Exploring a nanobody interface with an Ada metal-binding domain

The starting design is a 125-residue nanobody that rests its CDR2 and CDR3 loops against an Ada DNA repair metal-binding domain-containing protein from an unclassified Pelagibacterium. All structures and binding outcomes here are computed, and none has been measured.

Target sequence: MAEIIDVDHLYASVAARDRAYLGQAYVGVRSTGIFCTMGCPSRTPLKKNCRFFETVEDCVAAGFRACKRCRPEQ

Starting nanobody: QVQLQESGGGTVQPGGSLKLSCSAAPEIASSLATMGWFRQAPGQEREFVAGIRLRRGNTYYADSVKGRFTISRDNAMNAVYLQMNSVKAEDTAVYYCAASHGLVVTGSEEYWDYWGQGTQVTVSS

Folding the sequences together gives this model.
Amino acid sequence: MAEIIDVDHLYASVAARDRAYLGQAYVGVRSTGIFCTMGCPSRTPLKKNCRFFETVEDCVAAGFRACKRCRPEQ
Amino acid sequence: QVQLQESGGGTVQPGGSLKLSCSAAPEIASSLATMGWFRQAPGQEREFVAGIRLRRGNTYYADSVKGRFTISRDNAMNAVYLQMNSVKAEDTAVYYCAASHGLVVTGSEEYWDYWGQGTQVTVSS
């Protein structure tokens, strides 16, 4: 029930495109400046480039733009 | 431009209690997801103490402080507190407030976007 908030757990969910976090967490990719849903079909980013956010608003406040493939803001 | 402001540091006897506070500037407060506390003793690396997910309230603690320290948040979610009970000499350190737009609560400093200036806690008989 309780979510694990360490980077390793969240990154494993990105790599697996785990649907459990859809609408609950988002991944920002520092190297591109783009944020995605946890289920985004795009190539899995390197772990060191990932930041994780609760909301689209948090991503935008942190300076990330929405991915055009997975469209996390919609 | 102060983003996080700590207060409450001071001298406390072993076994005593002290409460630290940290407030976030209004400009960042609404977009923060996590806040926490780190500490650094002389000659040591900065280490994680406690963290909290502001919106959900989940709390996380370093093993060395579990059962003795409690992190909490105010109702407006723009401040956090560290209640330090049963303090020991090893708790002597500068305590730093940290905050992040991201949801990760971790001992890795790179995941924290904002840092306070630090407040000294000294455990002395």
């Amino acid at each position: 029930m309780a979510e694990i908030i360490d980077v390793d757990h969240l990154y494993a969910s990105v790599a697996a495109r785990d649907r459990a976090y859809l609408g609950q967490a988002y991944v920002g990719v520092r190297s591109t400046g783009i944020f995605c849903t946890m289920g985004c079909p795009s190539r899995t980013p390197l772990k060191k480039n990932c930041r994780f956010f609760e909301t689209v608003e948090d991503c935008v406040a942190a300076g990330f733009r929405a991915c055009k493939r997975c469209r996390p803001e919609q | 431009q102060v983003q996080l402001q700590e207060s409450g540091g001071g001298t406390v006897q072993p076994g005593g209690s002290l409460k630290l506070s940290c407030s976030a500037a209004p400009e960042i407060a609404s977009s923060l997801a996590t806040m926490g506390w780190f500490r650094q003793a002389p000659g040591q690396e900065r280490e994680f103490v406690a963290g909290i997910r502001l919106r959900r309230g989940n709390t996380y603690y370093a093993d060395s402080v579990k059962g003795r320290f409690t992190i909490s948040r105010d109702n407006a979610m723009n401040a956090v507190y560290l209640q330090m009970n049963s303090v020991k000499a090893e708790d002597t350190a500068v305590y730093y407030c940290a905050a992040s737009h991201g949801l990760v609560v971790t001992g890795s400093e790179e995941y924290w976007d904002y840092w306070g200036q630090g407040t000294q806690v000294t455990v002395s008989s």

Residues are numbered sequentially along each chain, without an antibody numbering scheme. In CDR3, the nanobody's Leu103 nestles among target Ile5, Ala25, Phe52, Phe53 and Glu54, and its backbone hydrogen-bonds to the target's strand at Phe52. Nearby, His101 lies against target Phe53 and Ala62, Val104 against Val7 and Phe52, and Tyr111 against Val7 and Arg51. The nanobody's Val105 makes a backbone hydrogen bond with target Ile5.

In CDR2, Arg53 forms a salt bridge with target Glu54, while Arg55 pairs with Glu54 and Asp58. The nanobody's Arg53 and Tyr60 also lean on target Ile5. Each new design is made from the running best and compared with it.

Design 1. If R55F and Y60K were adopted, would they be worth keeping? Prediction: No, binding declines. These CDR2 mutations remove the charge that pairs with target Glu54 and Asp58 and the ring that covers target Ile5. The variant cannot be placed reliably on the target, so its new contacts are unknown, and either loss could be responsible. The starting design remains the running best.

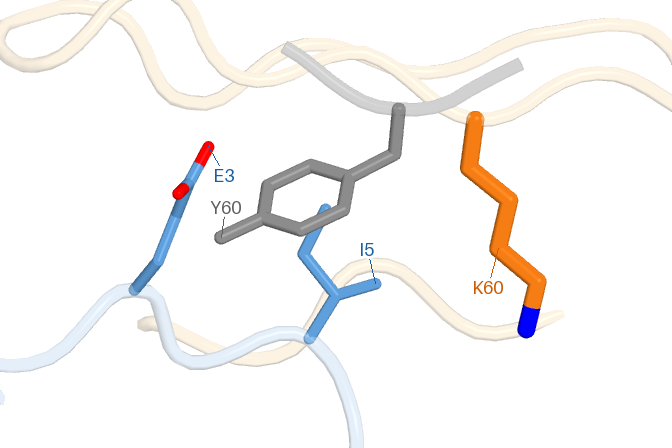
Y60K near target Glu3 and Ile5, with the old side chain in gray, the new one in orange and target residues in blue. Each close-up shows one of several predicted models, with close polar atoms joined by dashes; the description keeps to bonds found in a majority of the models.

Design 2. Could R55K and H101D weaken the interaction with the target? Prediction: Yes, they likely weaken it greatly. Lysine keeps the charge facing target Glu54 and Asp58, but lacks arginine's broad hydrogen-bonding group. In CDR3, aspartate replaces the ring against target Phe53 and Ala62 with a negative charge near Asp58. Repulsion is plausible, though there is no dependable pose to check.

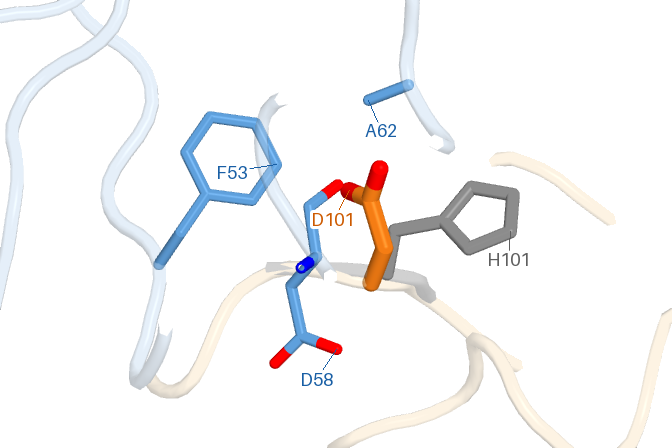
H101D overlaid on the earlier design's pose, with target Phe53, Asp58 and Ala62.

Design 3. Do A33K and H101I help or hurt? Prediction: They hurt badly. Ala33 in CDR1 only grazes target Glu54 and Asp58, and lysine may be too long for that space despite its complementary charge. Isoleucine puts a branched hydrocarbon where the flat His101 ring meets target Phe53 and Ala62. No convincing bound arrangement emerges, so poor fit is only a guess.

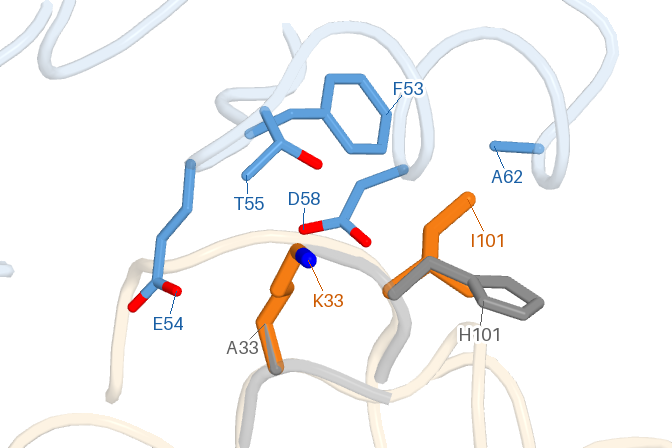
H101I and A33K overlaid on the earlier pose, with target Phe53, Glu54, Thr55, Asp58 and Ala62.

Design 4. Would R53K and V104Y be worth keeping? Prediction: No, binding falls. Lys53 in CDR2 gives up arginine's contacts with target Ile5 and Glu54 and pairs with Asp6 instead. Tyr104 in CDR3 retains target Val7 and Phe52 and also reaches Arg51. However, the nanobody's Val105 loses its backbone bond to target Ile5, and Leu103 leaves target Ala25. The new contacts apparently fail to make up for the old.

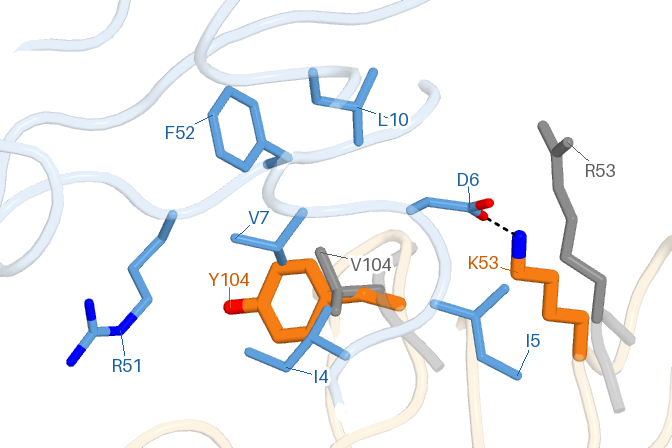
V104Y and R53K with target Ile4, Ile5, Asp6, Val7, Leu10, Arg51 and Phe52.

Design 5. Could L103K and V104M weaken the interaction? Prediction: Yes, probably by a wide margin. Leu103 occupies a largely hydrophobic patch around target Ile5, Phe52 and Phe53, where burying lysine's charge should be costly. Methionine also lengthens the side chain facing target Val7 and Phe52. Lysine is the likelier culprit on chemical grounds, but the mutations come together and yield no trustworthy pose.

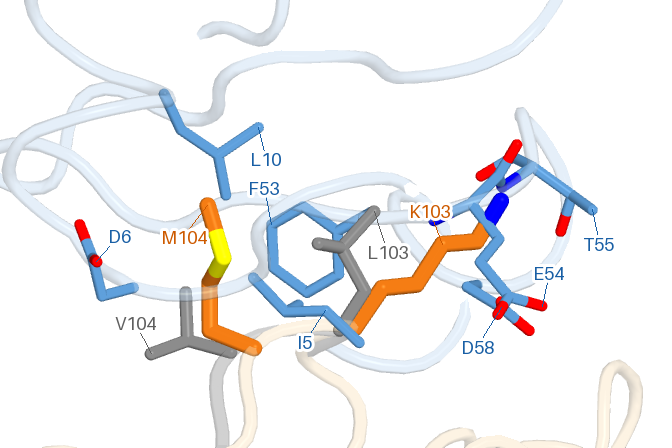
L103K and V104M overlaid on the earlier pose, with target Ile5, Asp6, Leu10, Phe53, Glu54, Thr55 and Asp58.

Design 6. Do S31G and R56S help or hurt? Prediction: Neither. CDR1 position 31 skims target Asp58 and Ala61 as either serine or glycine, and CDR2 position 56 has no lasting partner before or after. Some packing changes elsewhere, but both positions seem peripheral. The starting design stays the running best.

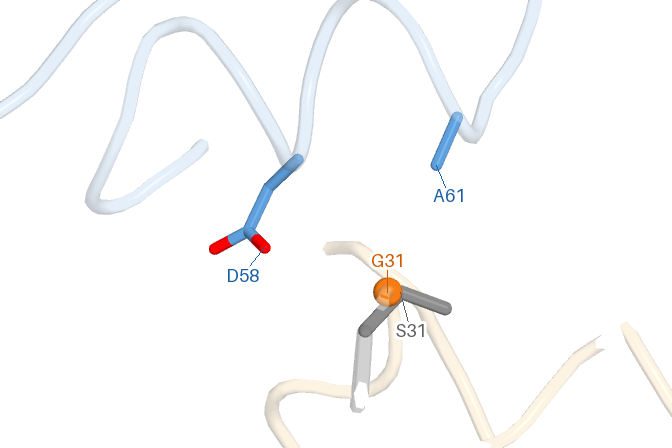
S31G beside target Asp58 and Ala61.

Design 7. If H101N and V105M were adopted, would they be worth keeping? Prediction: Not especially; binding barely changes. Asn101 trades histidine's packing for glancing contact with target Arg51, Phe53 and Asp58. Met105 loses the backbone bond to target Ile5 but lies along Ile5, Asp6 and Val7. The pose shifts, with the nanobody's Val104 leaving target Val7 and Phe52 and its Asp113 pairing with target Arg51. Gains and losses may roughly cancel, and neither mutation is kept.

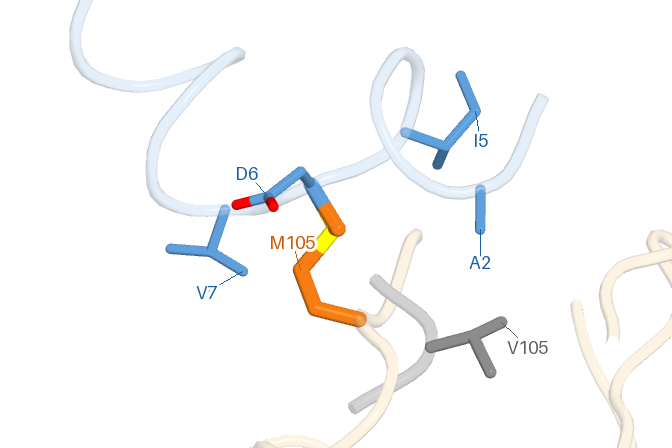
V105M with target Ala2, Ile5, Asp6 and Val7.

Design 8. Could V105T and T106D weaken the interaction? Prediction: Unlikely; they should strengthen it. The mutated CDR3 residues explain little directly: Thr105 loses the backbone bond to target Ile5 and only brushes that segment, while position 106 has no stable contact in either form.

The nanobody settles differently, though. Its Ser100 gains a hydrogen bond to target Arg51, Tyr111 gains a backbone hydrogen bond to the same residue, and His101 reaches target Ala61. Some packing with target Ile5, Val7 and Ala25 is lost. The benefit may come from this repositioning, and both mutations carry forward in the new running best.

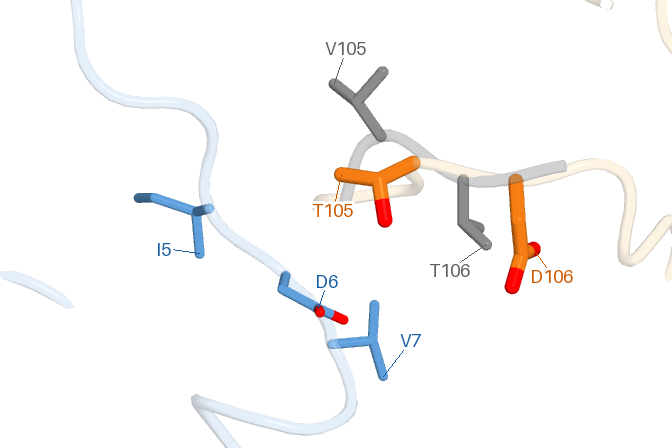
V105T and T106D with target Ile5, Asp6 and Val7.

Design 9. Do S31Q and D113M help or hurt? Prediction: They hurt. Gln31 makes fuller contact with target Ala61 than serine does. In CDR3, Met113 exchanges aspartate's salt bridge to target Arg51 for packing against Phe53 and Ala62. The nanobody's Glu110 picks up Arg51, but Ser100 and Tyr111 lose their hydrogen bonds to it. The added packing may be a poor substitute for that polar network.

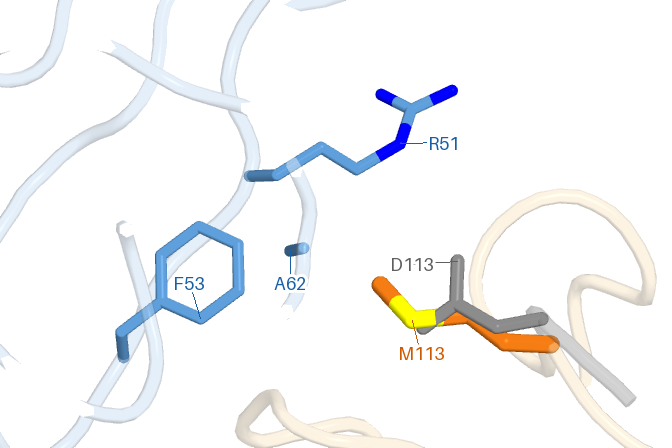
D113M with target Arg51, Phe53 and Ala62.

Design 10. Would L103I and D113Q be worth adopting? Prediction: Not especially; binding stays about level. Ile103 preserves leucine's backbone bond to target Phe52 and its contacts with Phe52 and Glu54, adding Leu10 and Phe53. Gln113 loses the salt bridge to target Arg51, whose other partners rearrange as in design 9. Either isoleucine compensates, or those changes alone do not explain the earlier decline. The running best remains design 8.

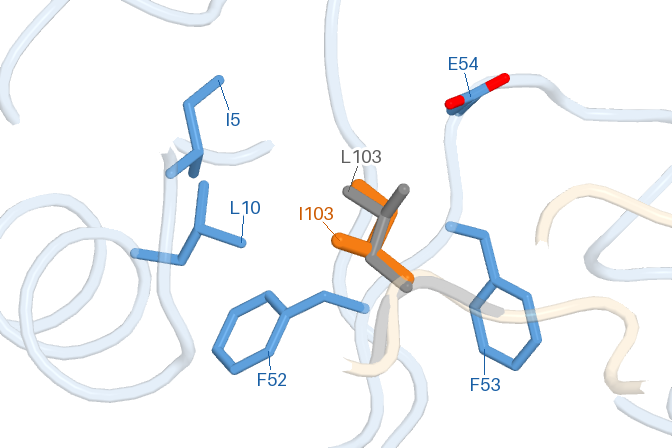
L103I among target Ile5, Leu10, Phe52, Phe53 and Glu54.

Design 11. Could L32I and E110R weaken the interaction? Prediction: Unlikely; it should stay similar. CDR1 position 32 makes no persistent contact with either side chain. In CDR3, Arg110 turns a salt bridge with target Arg30 into a close approach of positive charges. Tolerance of that reversal suggests the bridge contributes little, perhaps because water screens it. Neither mutation is retained.

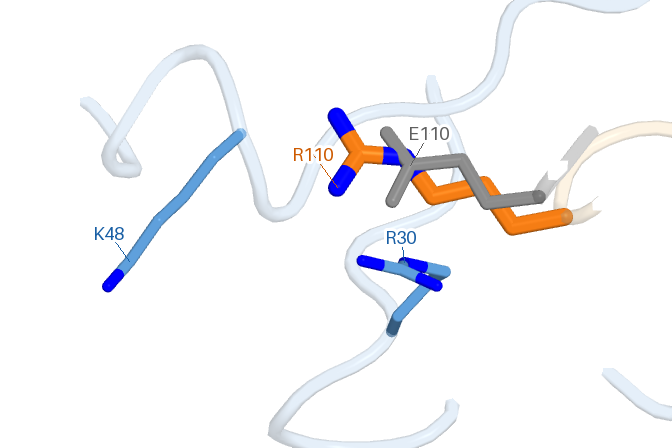
E110R near target Arg30 and Lys48.

Design 12. Do G107D and Y111D help or hurt? Prediction: They help. Asp111 in CDR3 keeps tyrosine's packing and backbone hydrogen bond with target Arg51, and adds salt bridges to Arg30 and Arg51. Position 107 has no regular partner as glycine or aspartate. A carboxylate between these arginines is the most natural explanation, although an indirect effect from Asp107 remains possible. Both mutations join the running best.

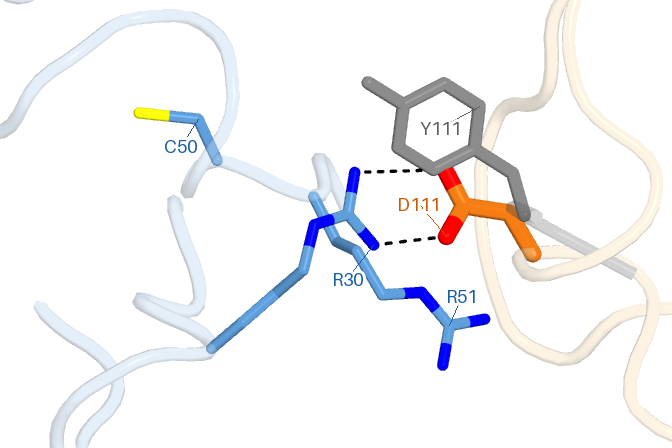
Y111D with target Arg30, Cys50 and Arg51.

Design 13. If A33R and Y60D were adopted, would they be worth keeping? Prediction: No, binding declines sharply. Arg33 turns alanine's faint contacts into salt bridges with target Glu54 and Asp58, while Asp60 still meets target Ile4, as tyrosine does in the running best. But the nanobody's Arg55 loses target Asp58, His101 loses Phe53, and Arg53 moves from Ile5 to Ile4. The new arginine may crowd an acidic patch that already has partners, and losing the tyrosine ring could add to the cost.

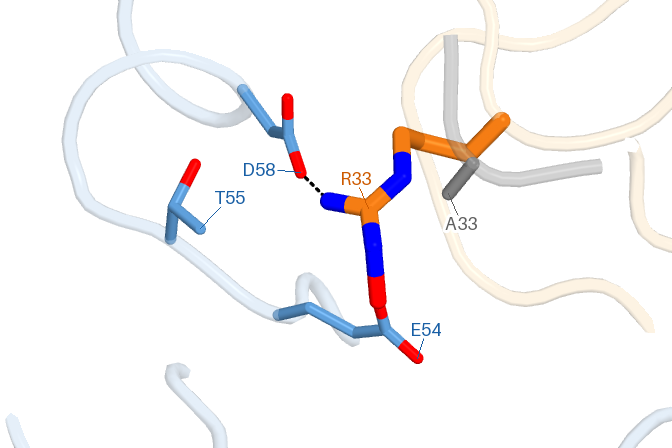
A33R with target Glu54, Thr55 and Asp58.

Design 14. Could G102P and D107S weaken the interaction? Prediction: Yes, they likely do. Pro102 presses against target Arg51 and Phe53, which glycine only skims, and position 107 still lacks a steady partner. The neighboring CDR3 residues suffer: Ser100 loses its bond to target Arg51, His101 its contact with Asp58, and Leu103 its packing against Phe52. Proline's rigid backbone may distort the loop, though removing the charge at 107 could also matter.

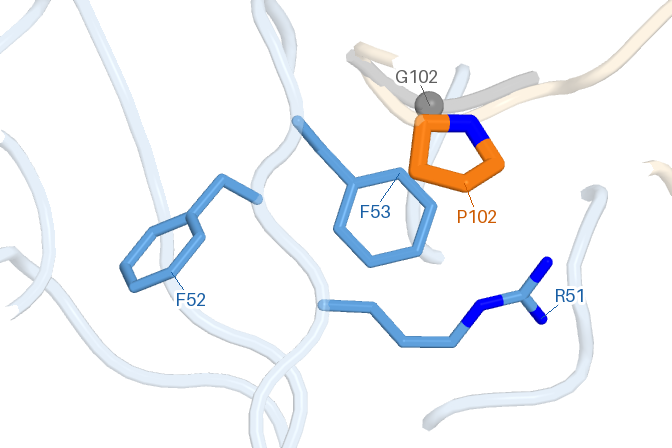
G102P beside target Arg51, Phe52 and Phe53.

Design 15. Do R53S and H101S help or hurt? Prediction: They hurt a great deal. Ser53 loses arginine's salt bridge to target Glu54 and its contact with Ile5. Ser101 gives up histidine's snug fit against target Phe53, Asp58, Ala61 and Ala62. The nanobody's Arg56 steps in at Glu54 and its Leu103 repacks, but the serines are probably too small to replace what is removed.

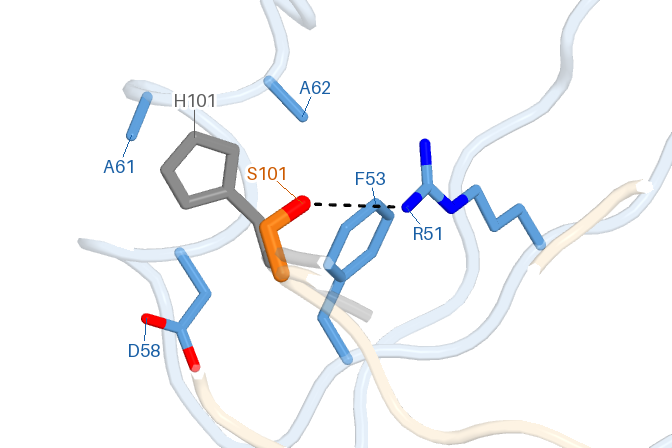
H101S with target Arg51, Phe53, Asp58, Ala61 and Ala62.

Design 16. Would T105V and D111Y, which restore the starting residues, be worth keeping? Prediction: No, binding declines. Val105 sits more loosely against target Val7 than threonine does. Tyr111 keeps the packing and backbone bond with target Arg51 but loses the salt bridges to Arg30 and Arg51. This supports the case for aspartate at 111, again without isolating it.

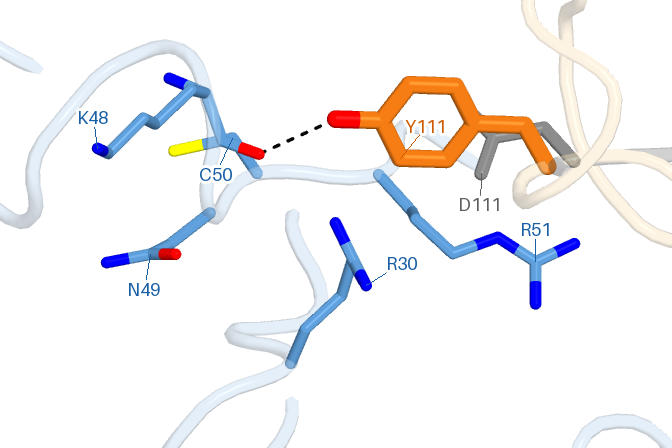
D111Y with target Arg30, Lys48, Asn49, Cys50 and Arg51.

Design 17. Could S30G and S100A weaken the interaction? Prediction: Unlikely; it should be much the same. CDR1 position 30 grazes target Asp58 either way. Ala100 lacks serine's hydroxyl and loses the hydrogen bond to target Arg51, which may be dispensable with the nanobody's Asp111 and Asp113 engaging that arginine. The running best is unchanged.

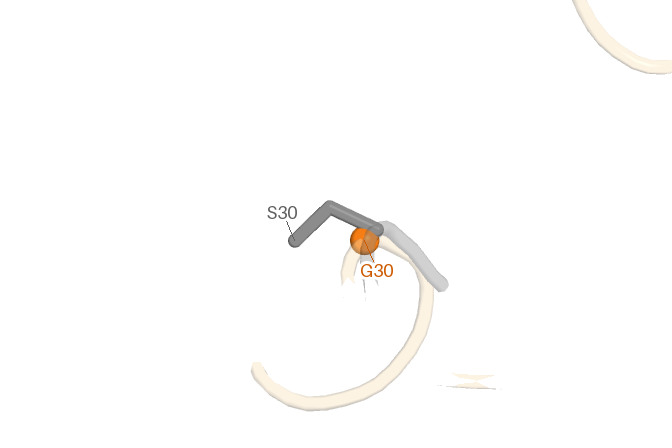
S30G, with no target residue close enough to be drawn.

The overall best is design 12, carrying V105T, T106D, G107D and Y111D. It is predicted to bind far better than the starting design, with moderate confidence in the modelled interface.

Final nanobody: QVQLQESGGGTVQPGGSLKLSCSAAPEIASSLATMGWFRQAPGQEREFVAGIRLRRGNTYYADSVKGRFTISRDNAMNAVYLQMNSVKAEDTAVYYCAASHGLVTDDSEEDWDYWGQGTQVTVSS

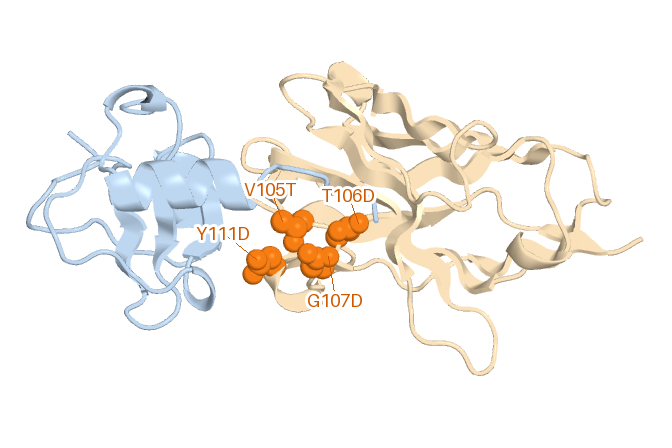
The final complex, with the target in pale blue, the nanobody in pale orange and side chains that differ from the start as orange spheres.

So what does this target want from a binder? Since every design changes a pair of residues, single-position preferences are inferences. At the center, the predictions favor leucine or isoleucine at nanobody position 103, with its backbone bonded to target Phe52. They favor histidine at 101 against target Phe53 and the adjacent helix, although asparagine is tolerated alongside V105M. Glycine at 102 appears to suit the loop, and Thr105 with Asp106 gives a more favorable modelled pose.

Around that center, the predictions favor matched charges. The nanobody's Arg53 and Arg55 serve the acidic patch at target Glu54 and Asp58, while its Asp111, supported by Asp113, serves the basic patch at target Arg30 and Arg51. The salt bridge from nanobody Glu110 and the hydrogen bond from Ser100 look less important.

The predictions argue against designs with lysine at 103, proline at 102, long basic residues at 33, or aspartate, isoleucine or serine at 101, and against those that replace Arg53 or Arg55. Even a new salt bridge can be a poor trade if it displaces contacts the nanobody already makes.